# Nanobody mutations at the Ras-associating domain of mouse Rgl2

A leucine on a β-strand lay amid polar loop residues and basic helical side chains at the binding site. The target was the Ras-associating domain of mouse Ral guanine nucleotide dissociation stimulator-like 2 (Rgl2). All structures and outcomes here were model predictions, not experimental results.

Target: DCRIIRVQMELGEDGSVYKSILVTSQDKAPSVISRVLKKNNRDSAVASEFELVQLLPGDRELTIPHSANVFYAMDGASHDFLLRQRRR

Starting nanobody: DVQLVESGGGLVQPGGSLRLSCAASGFTISTAHMGWFRQAPGKEREFIGAIIAGSGRKFYAVSVKGRFTISRDNSKNTLYLQMNSLRPEDTAVYYCAADVLEPPASRDDDIYWGQGTLVTVSS

The predicted pose of the binder on its target:
Amino acid sequence: DCRIIRVQMELGEDGSVYKSILVTSQDKAPSVISRVLKKNNRDSAVASEFELVQLLPGDRELTIPHSANVFYAMDGASHDFLLRQRRR
Amino acid sequence: DVQLVESGGGLVQPGGSLRLSCAASGFTISTAHMGWFRQAPGKEREFIGAIIAGSGRKFYAVSVKGRFTISRDNSKNTLYLQMNSLRPEDTAVYYCAADVLEPPASRDDDIYWGQGTLVTVSS
């Protein structure tokens, strides 16, 4: 199974454009992060420095662990995500 | 320019078969994740199947698994969807989609969509 998600990089500016990604039921967070970095002309080798965050209704957030399968870990309420640099 | 053009839609009776085609230009389909989606009137767009760049690994929605087969012909740069055992609930506009993984430096790099082809399953 597959799903289209929209991911915005936080490093950008207010109003950054979302990039759409086709996520398969076998994609873990690092592979998704790498593809978003590539679409934003960034070095995908630094994927470990970023975290993938799902944006949910009510200003809630769900951080997707790097060990997790994104397709199964994401909440069904939203397909909108943020790629954010990890603290530390 | 990336372009996707679907064809092969039409009217078919329940239990029948159709084969949809998606002719791609502006990129090599083996370098993209290619997919089929459909949208029935008043409903949200639904994933049908995908074939992965390079490896050609295939994915299907549960609703069509065993009845639909996605494939690609790299020599014709064309994606196909073979639909068998069609049911009235398969009636929809079917769209070809491309997630082109290696378009360097493009700021408008999003998923590309065709115009759609209508499939009607009715007796």

Numbering ran sequentially along each chain, not by an antibody scheme. Each step mutated the template, the best binder so far, and mutations were discarded unless stated otherwise.

## Step 1: I52Y and L101D

Binder I52 in CDR2 rested against target T24, and L101 in CDR3 grazed target R35. The predicted affinity conferred by these mutations trailed the template's by far. No reliable pose emerged to explain the loss.

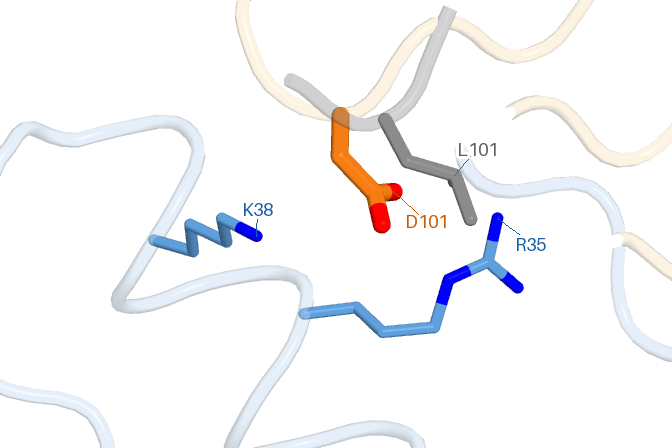
L101D is shown with the old side chain gray, the new orange, and target R35 and K38 blue. Each close-up shows one of several predicted models, with close polar atoms joined by dashes; some don't hold up in repeat predictions, and the text doesn't count them.

## Step 2: F59Q and I111T

Binder F59 in CDR2 covered target C2, T24 and Q26, while I111 in CDR3 met target I4 and S20. In the model, the mutations left binding much weaker. The pose was uncertain, but both removed nonpolar surface, plausibly loosening the packing.

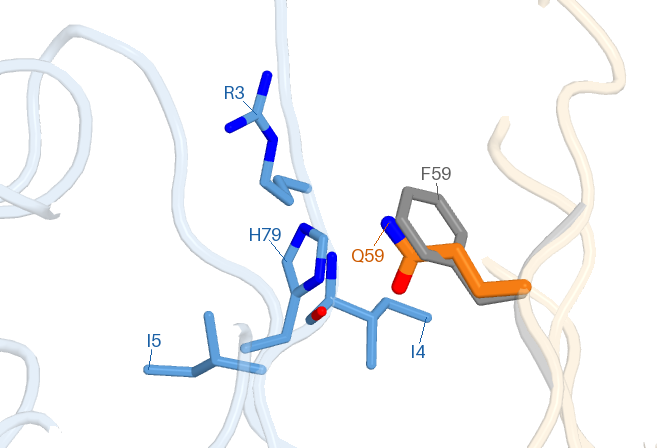
F59Q is shown near target R3, I4 and I5, with the old binder overlaid on the new pose.

## Step 3: H33L and P104T

Binder H33 in CDR1 brushed target L22 and R35, and P104 in CDR3 just reached target N41. When the mutations were introduced, predicted binding declined. Without a dependable structure, the cause remained unclear.

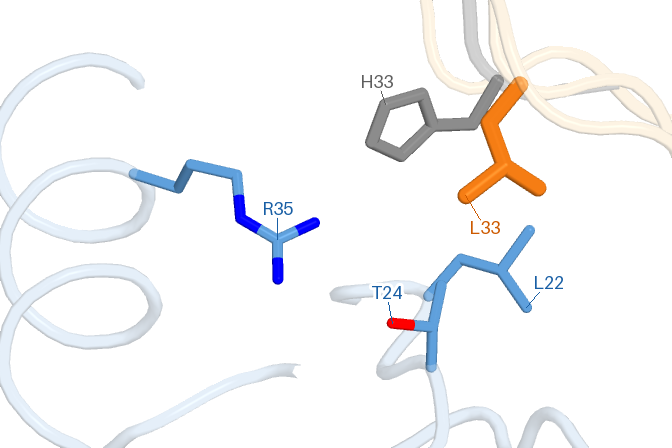
H33L is shown with target L22, T24 and R35.

## Step 4: A50F and D108Y

Binder A50 in CDR2 lightly touched target C2 and L22, and D108 in CDR3 grazed target K19. Binding of this variant was expected to decrease sharply. It could not be placed reliably; phenylalanine may have crowded the interface.

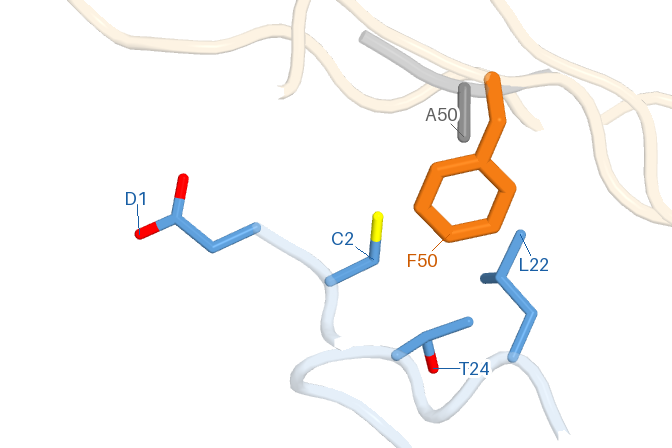
A50F is shown with target C2, L22 and T24.

## Step 5: F59Y and D99Q

Binder F59 contacted target C2, T24 and Q26. In CDR3, D99 lay against target L22, hydrogen-bonded to its backbone and formed salt bridges with target R35 and K39. The mutations were expected to weaken binding greatly. The geometry was unresolved, but losing the charge facing the basic helix was a likely cause.

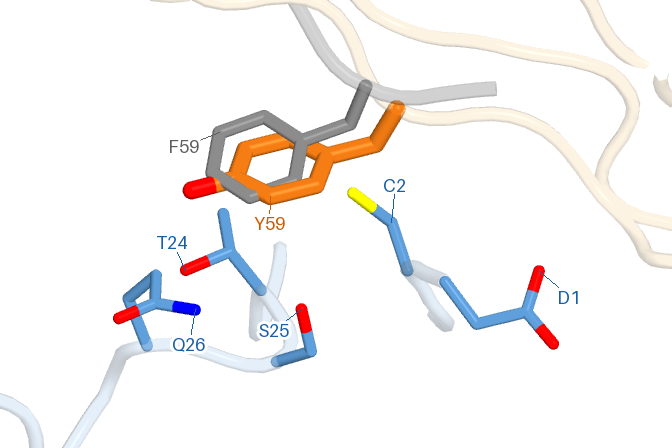
F59Y is shown with target C2, T24 and Q26.

## Step 6: L101F and A105S

In CDR3, L101 and A105 skimmed target R35 and N41, respectively. The resulting predicted affinity slightly trailed the template's. Binder F101 leaned on target R35, while S105 had no lasting contact. Binder D108 and D109 gained hydrogen bonds, but D110 lost its bond to the target S20 backbone and I111 left target I4, perhaps a poor exchange.

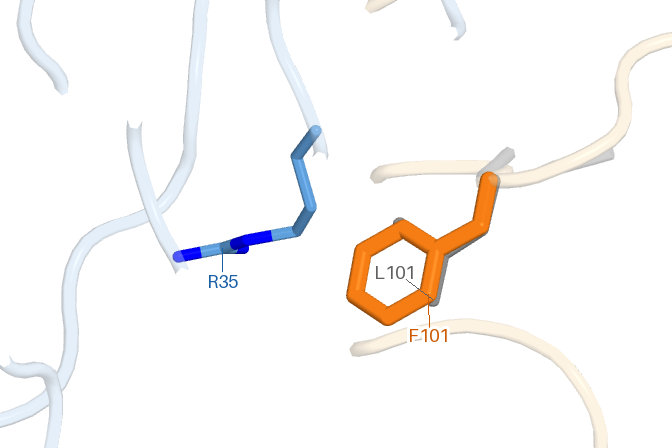
L101F is shown with target R35.

## Step 7: F59Y and R107S

Binder F59 lay over target C2, T24 and Q26, and the backbone of CDR3 R107 hydrogen-bonded to target K19. In the model, the mutations left binding slightly tighter, and both entered the template. Binder S107 had no stable contact. Y59 kept its packing and added a hydrogen bond to target T24, suggesting that a hydroxyl suited this polar patch.

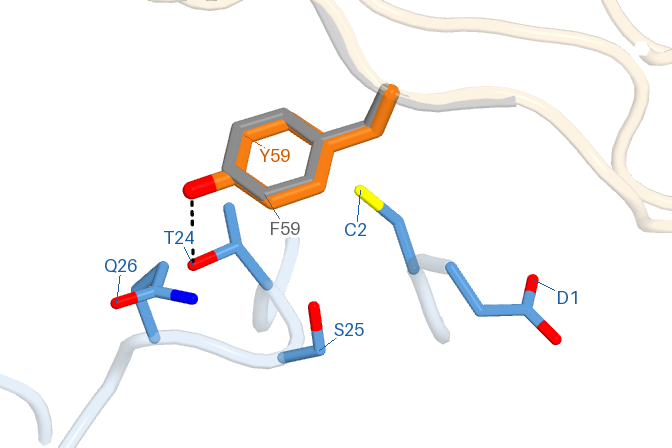
F59Y is shown with target T24, S25 and Q26.

## Step 8: H33N and Y59F

Binder H33 now rested on target R35, and Y59 hydrogen-bonded to target T24. When the mutations were introduced, predicted binding held roughly steady, and the template stood. Binder N33 only grazed target L22 and R35, and F59 lacked the hydrogen bond. A new salt bridge from binder D108 to target K19 may have compensated.

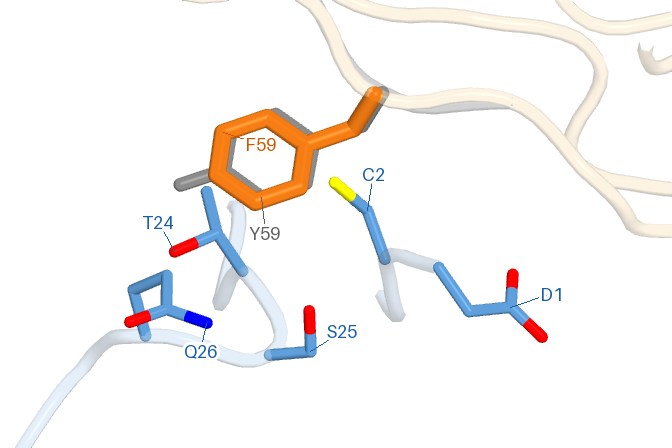
Y59F is shown with target C2, T24 and Q26.

## Step 9: A50F and Y59T

Binder A50 brushed target C2 and L22, while Y59 engaged target C2, T24 and Q26. Binding of this variant was expected to fall far below the template's. No trustworthy pose resulted; crowding at position 50, as suspected in step 4, or loss of the ring at 59 could have been responsible.

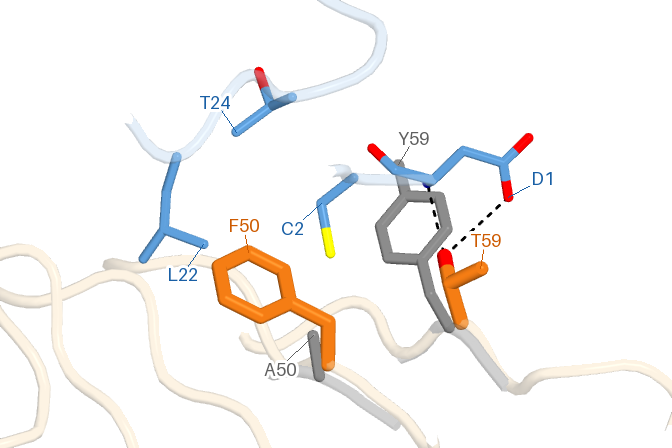
Y59T and A50F are shown near target C2, L22 and T24, with the old binder overlaid.

## Step 10: D99L and I111S

Binder D99 linked target L22, R35 and K39, and I111 lay along target I4, S20 and I21. The mutations were expected to weaken binding severely. The contacts were indeterminate, but charge pairing and nonpolar packing probably both suffered.

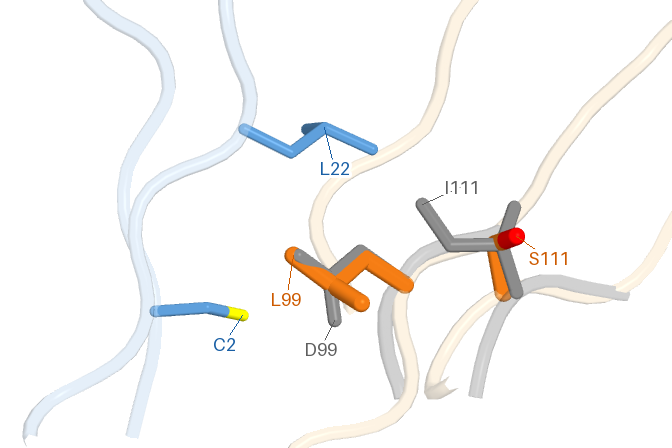
D99L and I111S are shown near target C2 and L22, with the old binder overlaid.

## Step 11: H33L and I52Y

Binder H33 and I52 rested against target R35 and T24, respectively. The predicted affinity conferred by the pair exceeded the template's, and both were kept. Binder L33 met target L22, while Y52 lay against target D27 and hydrogen-bonded to it and T24. Binder Y59 left target C2 and bonded to target S25 and the D1 backbone. This polar network plausibly drove the gain. Each mutation had earlier fared poorly with another partner, suggesting that context mattered.

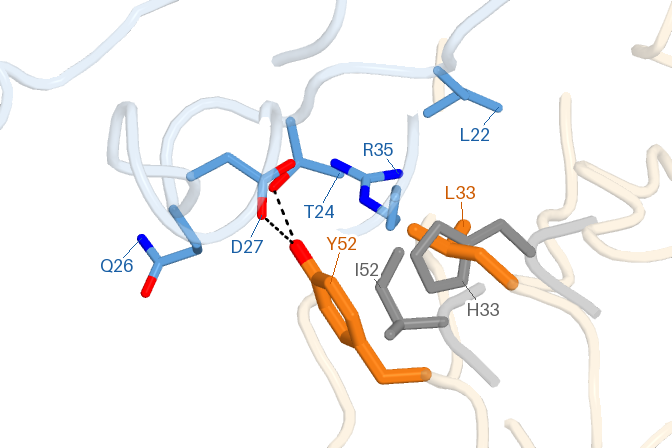
I52Y and H33L are shown with target L22, T24, D27 and R35.

## Step 12: Y52I and Y59F

Binder Y52 hydrogen-bonded to target T24 and D27, and Y59 to target D1 and S25. In the model, reverting both left binding weaker. Binder I52 scarcely reached target T24, and F59 retained only packing against target T24 and Q26, consistent with a joint contribution from the hydroxyls.

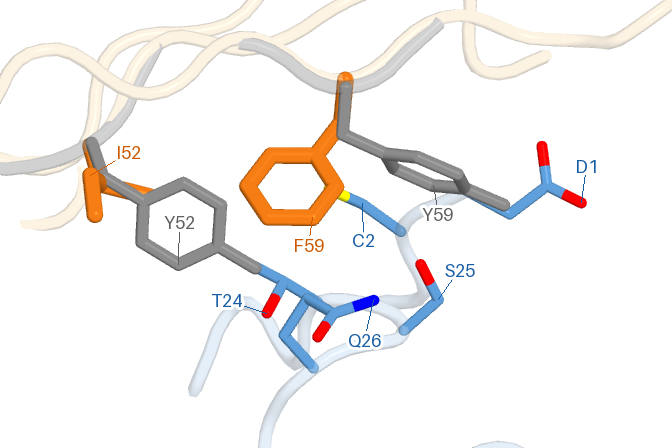
Y59F and Y52I are shown near target D1, T24 and S25, with the old binder overlaid.

## Step 13: L101D and A105G

Binder L101 lay against target R35 and K38, whereas A105 had no persistent contact. When the mutations were introduced, predicted binding improved slightly, and both were retained. Binder G105 stayed free, while D101 formed a salt bridge with target K38 and a backbone-to-backbone hydrogen bond with target K39. The acid probably complemented the basic helix, although these contacts did not explain why L101D with I52Y fared so poorly in step 1.

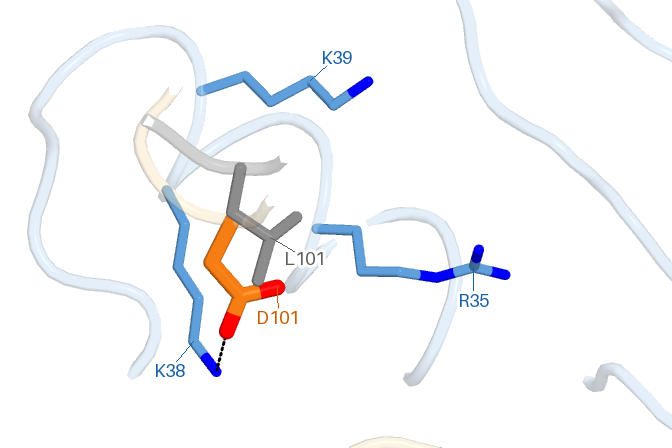
L101D is shown with target R35, K38 and K39.

## Step 14: A53S and K58L

Neither A53 nor K58 in CDR2 consistently touched the target. Binding of this variant was expected to stay about level, and the template was unchanged. The new residues also lacked lasting contacts, and binder L33 left target L22 at little apparent cost.

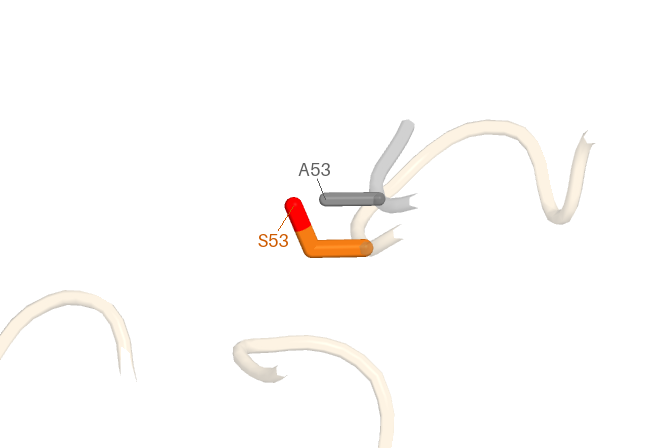
A53S is shown with no target residue close enough to draw.

## Step 15: D99M and D101T

Binder D99 engaged target L22, R35 and K39, and D101 engaged target K38 and K39. The mutations were expected to weaken binding greatly. No pose was credible, but removing the acids presumably cost their pairing with the helix.

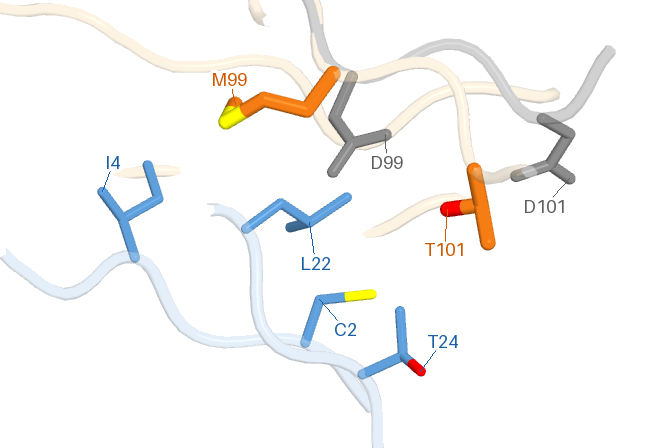
D99M and D101T are shown near target C2, I4 and L22, with the old binder overlaid.

## Step 16: Y52L and G105T

Binder Y52 hydrogen-bonded to target T24 and D27, while G105 had no regular partner. The resulting predicted affinity fell far short of the template's. Placement was uncertain; leucine could not supply tyrosine's hydrogen bonds, and threonine may have constrained CDR3.

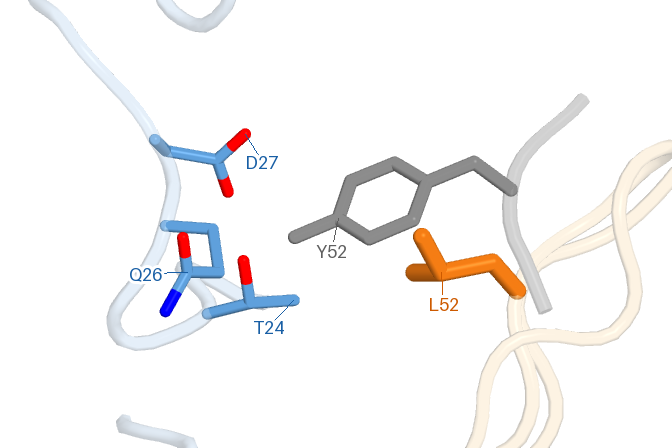
Y52L is shown with target T24, Q26 and D27.

## Step 17: Y59K and D108E

Binder Y59 spanned target D1, T24, S25 and Q26, and D108 skimmed target V17, Y18 and S20. In the model, the mutations left binding less tight. Binder K59 kept target S25 and Q26 but lost D1 and T24. Binder E108 settled against target V17 and Y18, its backbone bonding to target S20. Losing the ring seemingly outweighed these and other new contacts.

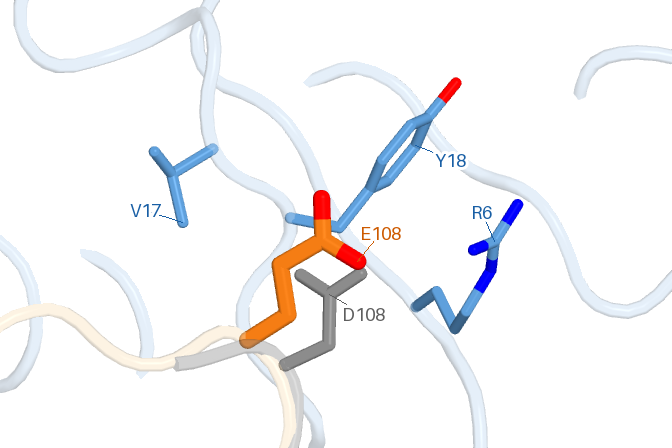
D108E is shown with target R6, V17 and Y18.

## Step 18: T31K and S55G

Neither T31 in CDR1 nor S55 in CDR2 made sustained contact with the target. When the mutations were introduced, predicted binding improved, and both were kept. The new residues also lacked stable contacts, and binder L33 lost target L22, so the interface did not explain the gain.

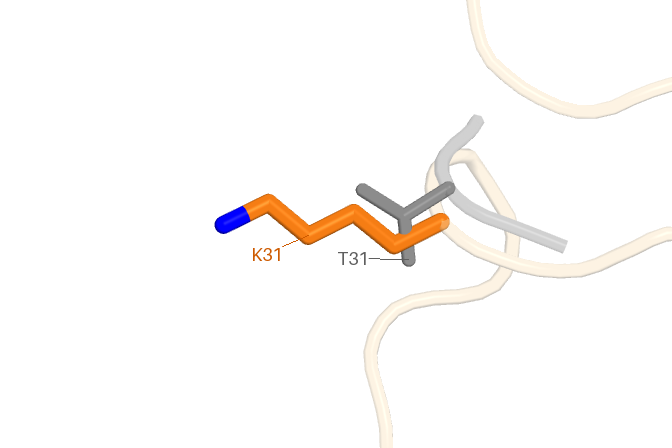
T31K is shown with no target residue close enough to draw.

## The resulting design

The best design carried T31K, H33L, I52Y, S55G, F59Y, L101D, A105G and R107S. Its predicted binding far exceeded that of the starting nanobody, and its interface was modelled with moderate confidence.

Final nanobody: DVQLVESGGGLVQPGGSLRLSCAASGFTISKALMGWFRQAPGKEREFIGAIYAGGGRKYYAVSVKGRFTISRDNSKNTLYLQMNSLRPEDTAVYYCAADVDEPPGSSDDDIYWGQGTLVTVSS

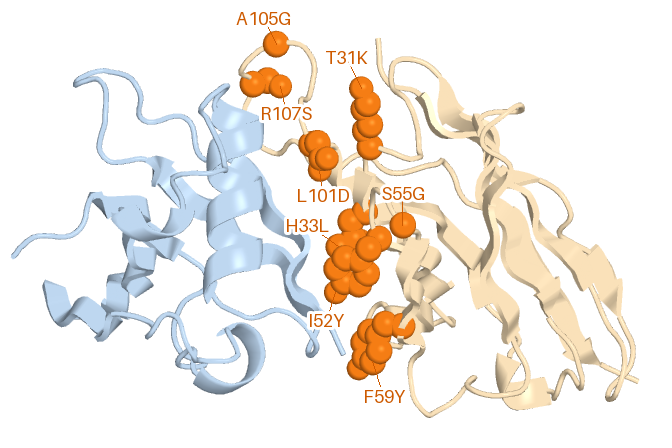
The final complex is shown with the target pale blue, the binder pale orange and mutated side chains as orange spheres.

## What the predictions favored

The predictions favored acidic CDR3 residues facing the target's basic helix. Binder D99 paired with target R35 and K39 and bonded to the L22 backbone, while binder D101 and D110 paired with target K38 and K39, respectively. In CDR2, they favored tyrosines at 52 and 59, combining packing with hydrogen bonds along target T24 to D27. Nonpolar residues completed the interface: binder I111 against target I4 and S20 to L22, and the untested framework residues F37 and F47 against target C2.

The predictions disfavored variants with a neutral residue at binder position 99, a nonaromatic one at 59, a small polar one at 111, phenylalanine at 50, or an aliphatic replacement for Y52. Because mutations came in pairs, each single-position preference remained an inference.